Designing a minibinder against a DUF4440 domain-containing protein

Target, a DUF4440 domain-containing protein from Paenibacillus rigui: MPKRRHRRRTLKRVKESGVLIRTKEVIGGQVMNPSIEAALLALKEKALEATRQGDSEFYRHYLAEGAIAVGPFGILDKEGIVAQMASGSTRFRSSKIEDTRVMALSSQSGLVTYKATFETSNEGGAKVSSMFVTTVYAQIDGVWQGVFYQQTPLQK

Starting design, an 84-residue minibinder: AALTAGESMNLFWLVYIILAKDGTAEGKRAYEEARRAIDEVLERDDLSAREAAREFRRIVAEGARELGREPPESFEEYLDELAR

Predicted structure:
């Protein structure tokens, strides 16, 4: 019955946030099994950074094999999503992320949603576009992976 | 630049659907050629959104023609949105 292994099950093995991983028998290199909210927020930030860098190799591991992206122009499978990340000139050079929310759906699934706003790099505020983004995550074999992505472009 | 990063992502999403979704080597090659040409347009600072959209139309039409296809009406609708 693994319902509440929060800090208590590893409390005395944790000395400092994060540091105990190596010396106090914290499993998997994590200090504590972080809350689902904290885990998914961290994953969202890693994915945003990978998009800014055009890191398609990150996406090969970040995405579950059956992952899809849904948008106004159709559905991409994992191969198509990864191909998008290889397009270097479309990297997020700048973006504003607002209204982030996390919904834990189970102990091994949840979603993150936010509003992303982009401006042209030449003239701050000269052209602006926004979208809502939702990514659903599942923990598969102990690893959180993206399984479903949807974006809703907003009208100008 | 004529487009925001979000608009550029959506453009490449649509171009992938047009040229590469069938999974053929020819489609993937056409996508890569179109992507590179579109990237060059996006790097220019001297184009209006309308001028850039005209170039995107030309590039994608060339890629689609090489595959024996025509771009879908939804592509024209998207280009009209970009140009406003």
């Amino acid at each position: 019955m693994p319902k509440r292994r929060h800090r208590r099950r590893t409390l005395k093995r944790v000395k400092e946030s994060g540091v105990l991983i190596r010396t106090k028998e914290v499993i998997g290199g994590q200090v504590m099994n972080p809350s689902i909210e904290a885990a998914l927020l961290a994953l969202k930030e890693k994915a945003l950074e990978a998009t800014r860098q055009g890191d398609s190799e990150f996406y090969r591991h970040y995405l579950a094999e059956g992952a899809i992206a849904v948008g106004p122009f159709g559905i991409l499978d994992k191969e198509g999503i990864v191909a998008q990340m290889a397009s270097g000139s479309t990297r997020f050079r700048s973006s504003k992320i607002e209204d982030t929310r996390v919904m834990a759906l189970s102990s091994q699934s949840g979603l993150v949603t936010y509003k992303a706003t982009f401006e042209t790099s030449n003239e701050g505020g000269a052209k602006v576009s926004s979208m809502f983004v939702t990514t659903v995550y599942a923990q598969i074999d102990g690893v959180w992976q993206g399984v479903f992505y949807q974006q809703t472009p907003l009208q100008k | 630049a004529a487009l925001t990063a979000g608009e550029s992502m959506n453009l490449f999403w649509l171009v992938y659907i047009i040229l590469a979704k069938d999974g053929t080597a020819e489609g993937k090659r056409a996508y890569e050629e179109a992507r590179r040409a579109i990237d060059e347009v996006l790097e220019r600072d001297d184009l209006s959104a309308r001028e850039a959209a005209r170039e995107f139309r030309r590039i994608v039409a060339e890629g689609a023609r090489e595959l024996g296809r025509e771009p879908p009406e939804s592509f024209e609708e998207y280009l009209d949105e970009l140009a406003r």

The binder laid its first helix across a site built from target strands, loops and a helix. Binder Trp13 rested against target Ala69, Val70, Gly71 and Leu76, while binder Asn10, Leu14 and Tyr78 gathered around target Phe73. The binder's N-terminal loop ran beside the target strands bearing Phe118 and Lys127. All structures and binding changes described here came from computation, and none was checked by experiment.

Step 1. L14V, in the first helix, decreased predicted affinity. Valine still touched target Phe73, but the binder shifted, and its Thr4 lost a hydrogen bond to target Ser129. Valine branches close to the backbone and may have suited the helix poorly. The starting design remained the running best.

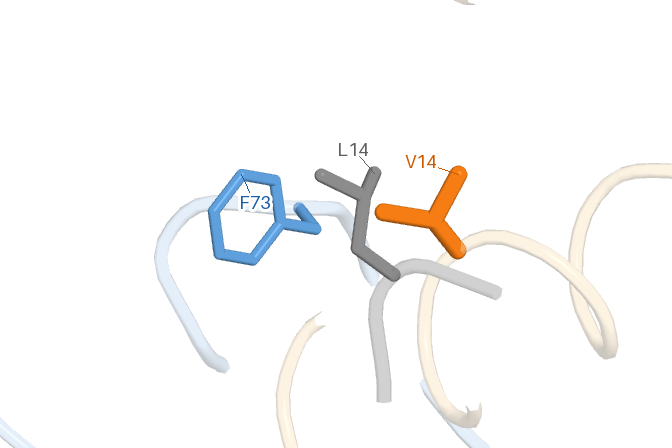
L14V beside target Phe73, with the old side chain in gray, the new one in orange and the target in blue. These views use one predicted model apiece and draw its polar contacts as dashes; some don't hold up in repeat predictions, and the text doesn't count them.

Step 2. W13I scored far below the starting design, and no reliable binding pose emerged. Tryptophan had spread over target Ala69 to Gly71, Leu76, Tyr149 and Gln151 while hydrogen-bonding to the backbone of target Gly74. Isoleucine has neither the broad ring nor its NH donor, which probably explained the loss.

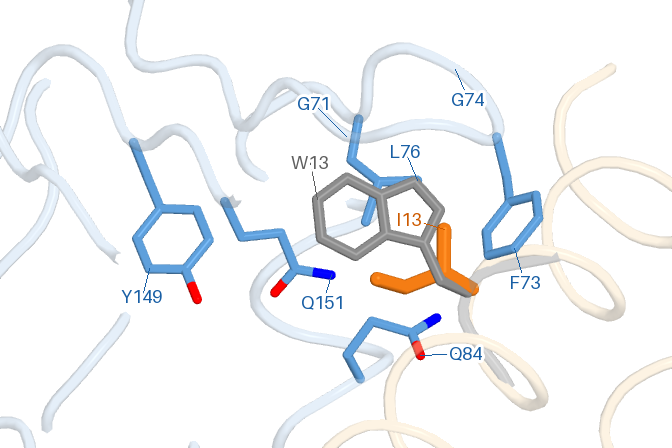
W13I overlaid on the earlier pose, near target Gly71, Gly74, Leu76 and Gln151.

Step 3. L14A was predicted to boost binding and became the running best. Alanine kept the contact with target Phe73, and binder Ile17 now reached target Gly74, although contacts with target Phe92 and Ser89 lapsed. Since valine had not helped, smaller size alone was an unlikely explanation; alanine may have combined reduced crowding with a strong preference for helices.

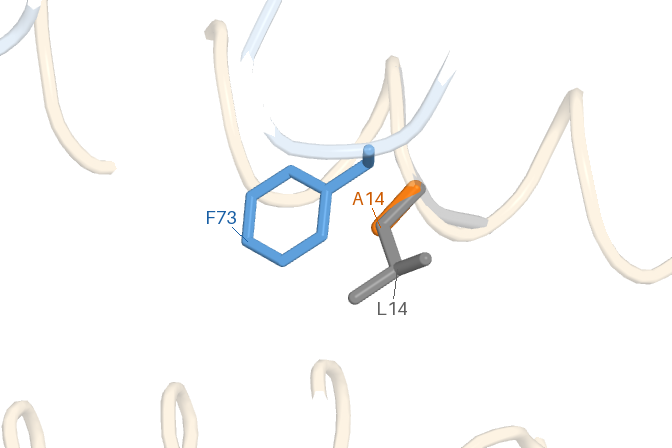
L14A next to target Phe73.

Step 4. L82N, in the fourth helix, badly underperformed in silico, leaving the binder's placement uncertain. Leucine's hydrogen bond to target Lys127 had used its backbone, which asparagine shares, so that contact did not explain the result. The polar replacement may have unsettled the binder's own packing.

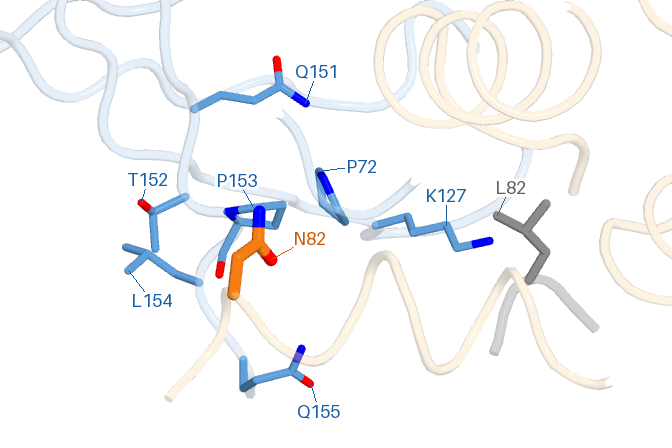
L82N superimposed on the earlier pose, with target Pro72, Lys127 and Gln151 to Gln155.

Step 5. N10D/A14M/K21V was expected to be a much weaker binder. Positions 10 and 14 still met target Phe73, but aspartate lacked asparagine's hydrogen bond to target Gln151, and loop position 21 lost its glancing contact with target Ile75. Binder Tyr78 also left target Phe73. The blame could not be assigned to any one mutation.

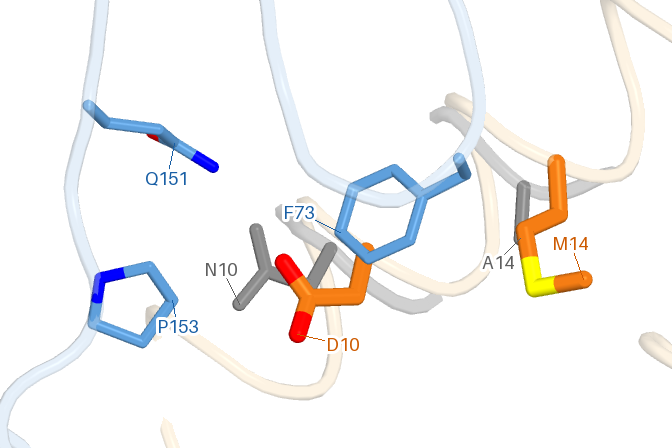
N10D and A14M with target Phe73, Gln151 and Pro153.

Step 6. E7K, in the first helix, was predicted to diminish binding. Glutamate had formed a salt bridge with target Lys127, whereas lysine found no lasting partner, and binder Thr4 slipped off target Lys127 and Val128. Placing like charges together plausibly disturbed this edge of the site.

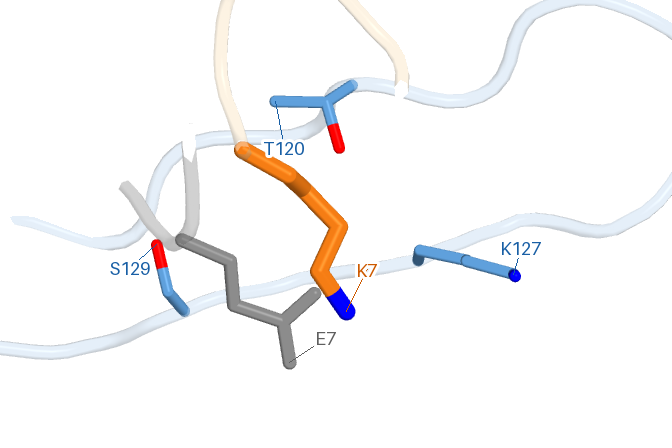
E7K near target Thr120, Lys127 and Ser129.

Step 7. E7L left predicted affinity about the same and was not kept. The salt bridge vanished again, but the binder shifted, and its Ala2 and Thr4 hydrogen-bonded to the backbones of target Asn122 and Glu119, respectively. The bridge therefore seemed replaceable, with a neutral side chain easier to accommodate than a positive one.

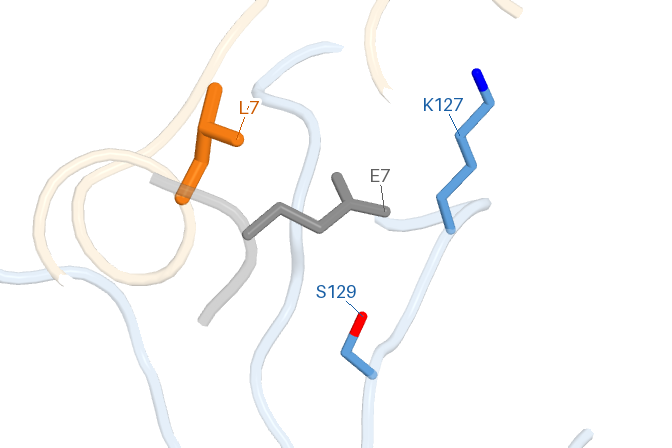
E7L alongside target Lys127 and Ser129.

Step 8. With W13L, predicted affinity decreased sharply, and the complex could not be modelled with confidence. Leucine suits helices better than isoleucine does, yet it too failed to replace tryptophan. This suggested that the target surface around Gly71 and Gly74 called for the large, flat indole ring, beyond simple hydrophobicity.

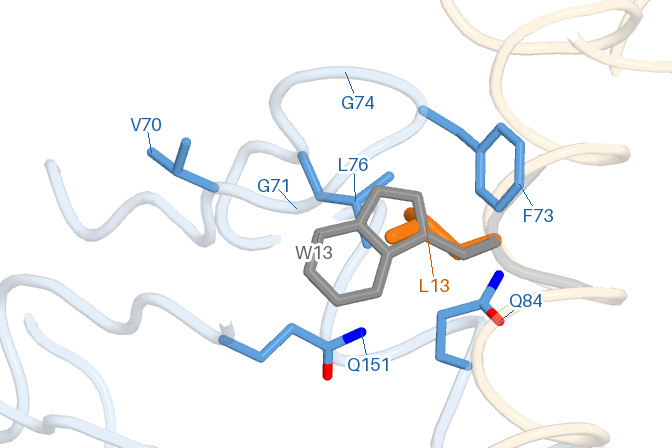
W13L placed on the earlier pose, among target Val70, Gly71, Gly74 and Leu76.

Step 9. T4A/E7V/K28V scored far below the running best. None of the new residues held a stable contact with the target. Binder Thr4's hold on the strands was gone, as were the salt bridges from binder Glu7 to target Lys127 and from binder Lys28, in the second helix, to target Glu79. This step could not separate those losses.

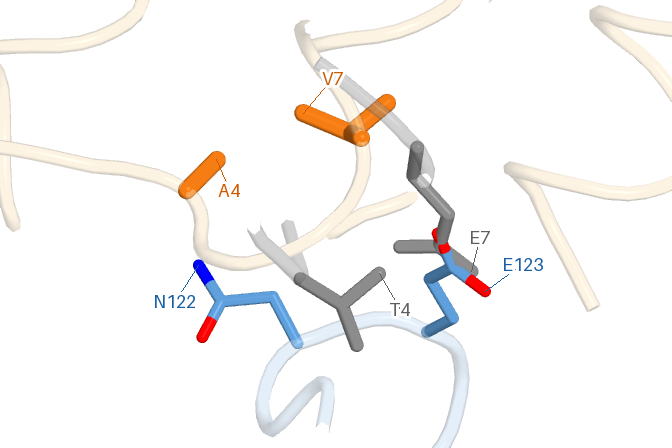
T4A and E7V near target Asn122 and Glu123, with the old binder laid onto the new pose.

Step 10. T4A alone underperformed in silico. Alanine touched only target Lys127, giving up threonine's hydrogen bond to target Ser129 and its packing against target Phe118, Glu119 and Val128. Threonine's hydroxyl and methyl groups probably helped to secure the loop. The drop was smaller than in step 9, implying that the other mutations there had added to the cost.

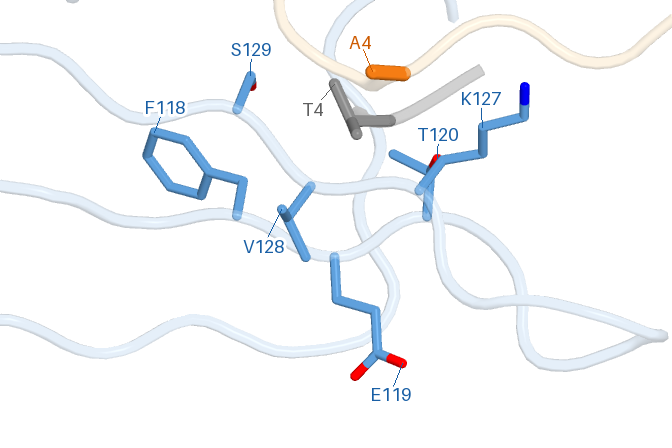
T4A facing target Phe118 to Thr120 and Lys127 to Ser129.

Step 11. Y16F, in the first helix, was predicted to diminish binding greatly. The ring still lay against target Leu76, Gly80 and Ala83, so its own contacts offered no explanation. Elsewhere, binder Asn10 left target Phe73, and the backbone of binder Trp13 lost its hydrogen bond to target Gln84, hinting that removing the hydroxyl altered how the helix sat.

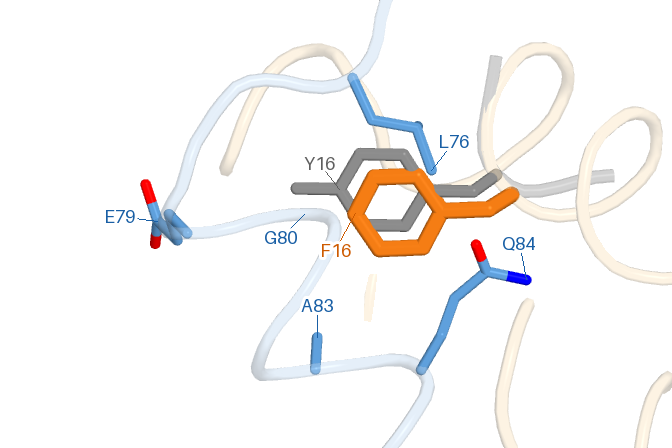
Y16F with target Leu76, Gly80, Ala83 and Gln84.

Step 12. Y16W outperformed the running best in silico and was carried forward with L14A. Tryptophan preserved the contacts with target Leu76, Gly80 and Ala83 and extended to target Glu79. Its larger ring probably covered the target helix better, and, like tyrosine but unlike phenylalanine, it offered a polar group.

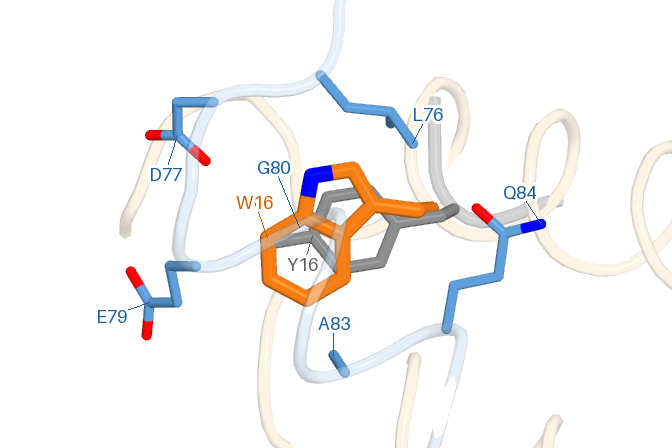
Y16W against target Leu76, Glu79, Gly80 and Ala83.

Step 13. Y78I, in the fourth helix, was expected to give a weaker binder. Isoleucine still reached target Phe73, though binder Ala2 lost touch with target Thr120. The contacts said little about why, but tyrosine's ring may have matched the target's ring better than a branched aliphatic group did.

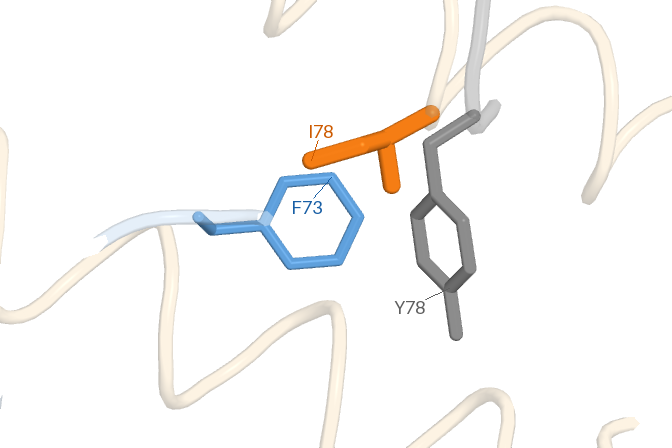
Y78I beside target Phe73.

Step 14. D39K, in the second helix, scored level with the running best and was not adopted. Aspartate had only grazed target Ser87 to Ser89, and lysine merely brushed target Ser87. Contacts near the binder's N-terminus were both gained and lost. Position 39 was apparently too peripheral for its charge to matter much.

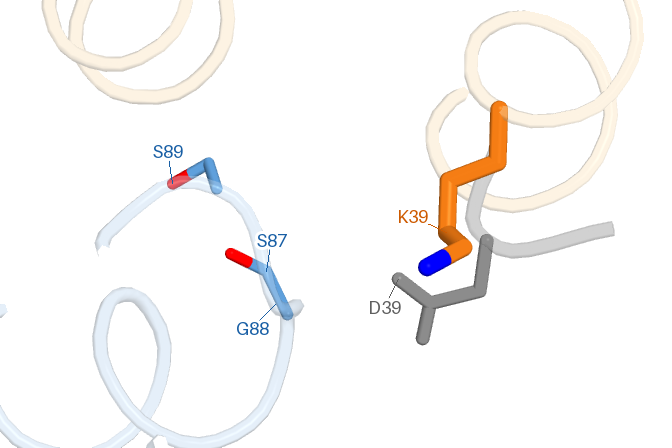
D39K near target Ser87, Gly88 and Ser89.

Step 15. A5Q/G6L/M9Q increased predicted affinity greatly and became the running best. At the start of the first helix, binder Gln5 kept alanine's contact with target Phe118 and traded target Phe92 for Thr90, hydrogen-bonding to its backbone. Where glycine had hardly reached the target, binder Leu6 settled against target Met131 and Pro153, and its backbone bonded to target Ser129. Binder Gln9 exchanged methionine's contacts with target Gln84 and Met131 for a hydrogen bond to target Gln151 and a backbone-to-backbone bond with target Ser89. Both space filling and polar pairing plausibly helped, but no mutation was tested alone.

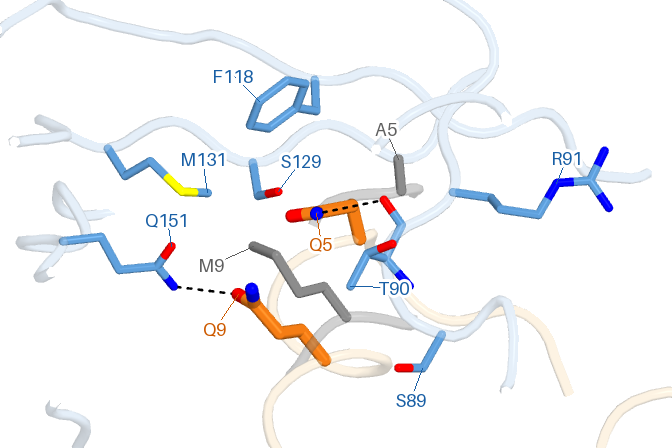
A5Q and M9Q among target Ser89, Thr90, Phe118, Met131 and Gln151.

Step 16. N10L/I17V/Y78H made little difference to predicted affinity, and the running best stood. Binder Leu10 added target Pro72 to the existing Phe73 contact, while the shorter binder Val17 kept target Phe73 but lost Gly74 and Leu76. Binder His78 stayed on target Phe73. Gains and losses may have cancelled.

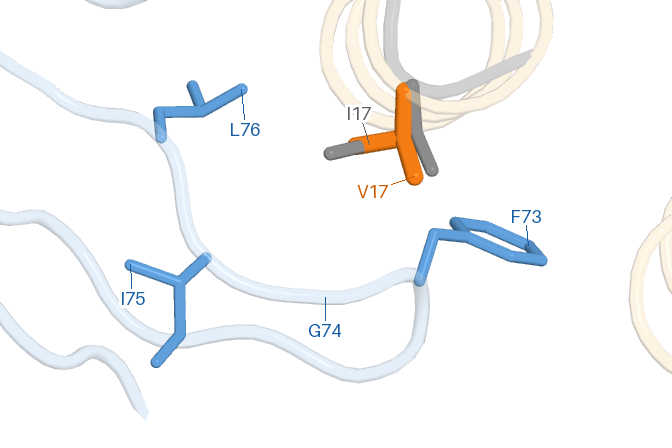
I17V beside target Phe73 to Leu76.

Step 17. Q5N scored below the running best. Asparagine hydrogen-bonded to the backbones of both target Thr90 and Arg91, but no longer packed against Thr90, and binder Thr4 left target Val128. Glutamine's longer reach seemed to be worth more than the added hydrogen bond.

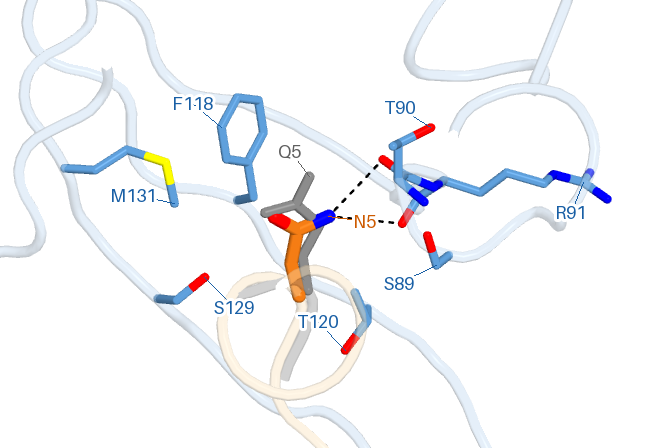
Q5N with target Thr90, Arg91 and Phe118.

Step 18. N10L alone caused a large decrease in predicted affinity. Leucine again added target Pro72 to the Phe73 contact, but binder Trp13 lost its backbone bond to target Gln84, and binder Thr4 parted from target Val128. The same mutation had been tolerated in step 16, so I17V, Y78H or both apparently compensated, perhaps by making room around target Phe73.

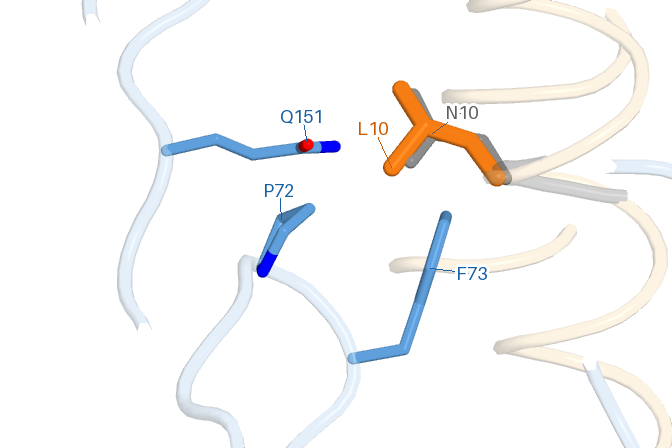
N10L near target Pro72, Phe73 and Gln151.

Step 19. Q9F/K28R/Y78F underperformed by a wide margin in silico and yielded no trustworthy pose. Phenylalanine could not reproduce binder Gln9's hydrogen bond to target Gln151, which was one possible cause. However, the residues facing target Glu79 and Phe73 changed too, so the source of the loss remained unresolved.

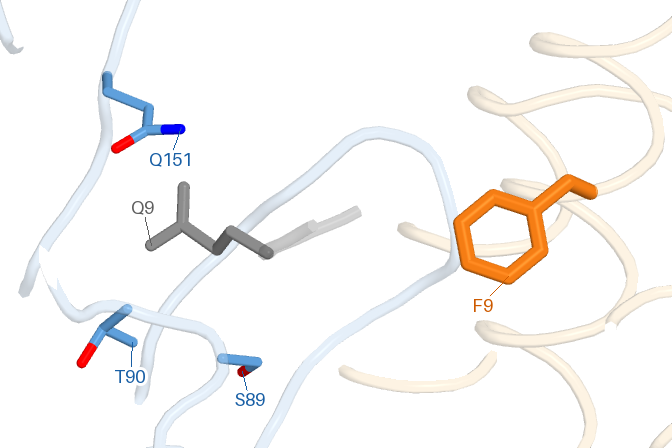
Q9F overlaid on the earlier pose, with target Ser89, Thr90 and Gln151.

The best design overall came from step 15. It carried A5Q/G6L/M9Q/L14A/Y16W, had a confidently modelled interface and was expected to be a much stronger binder than the starting design.

Final design: AALTQLESQNLFWAVWIILAKDGTAEGKRAYEEARRAIDEVLERDDLSAREAAREFRRIVAEGARELGREPPESFEEYLDELAR

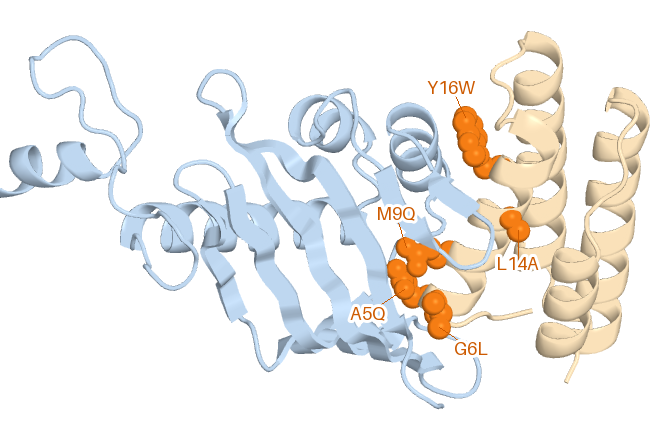
The final complex, with the target in pale blue, the binder in pale orange and side chains that differ from the start as orange spheres.

The predictions favored an interface carried by the binder's first helix. They called for tryptophan at position 13, over target Ala69 to Gly71, and another at 16, against the target helix around Gly80. Around target Phe73, they favored a small, helix-forming alanine at binder position 14, with Asn10, Ile17 and Tyr78 retained. Binder Gln5, Leu6 and Gln9 were favored as a set, placing long polar side chains at target Thr90 and Gln151 and a hydrophobic one at target Met131 and Pro153. In the binder's N-terminal loop, threonine was preferred to alanine at position 4. Binder Lys28 kept its salt bridge with target Glu79, though its value was never isolated.

On the binder, the predictions argued against aliphatic replacements at 13, valine at 14, phenylalanine at 16, lysine at 7, a shorter amide at 5, isoleucine at 78, asparagine at 82, and leucine at 10 without accompanying changes. They tolerated leucine at 7 and a charge reversal at 39, without rewarding either.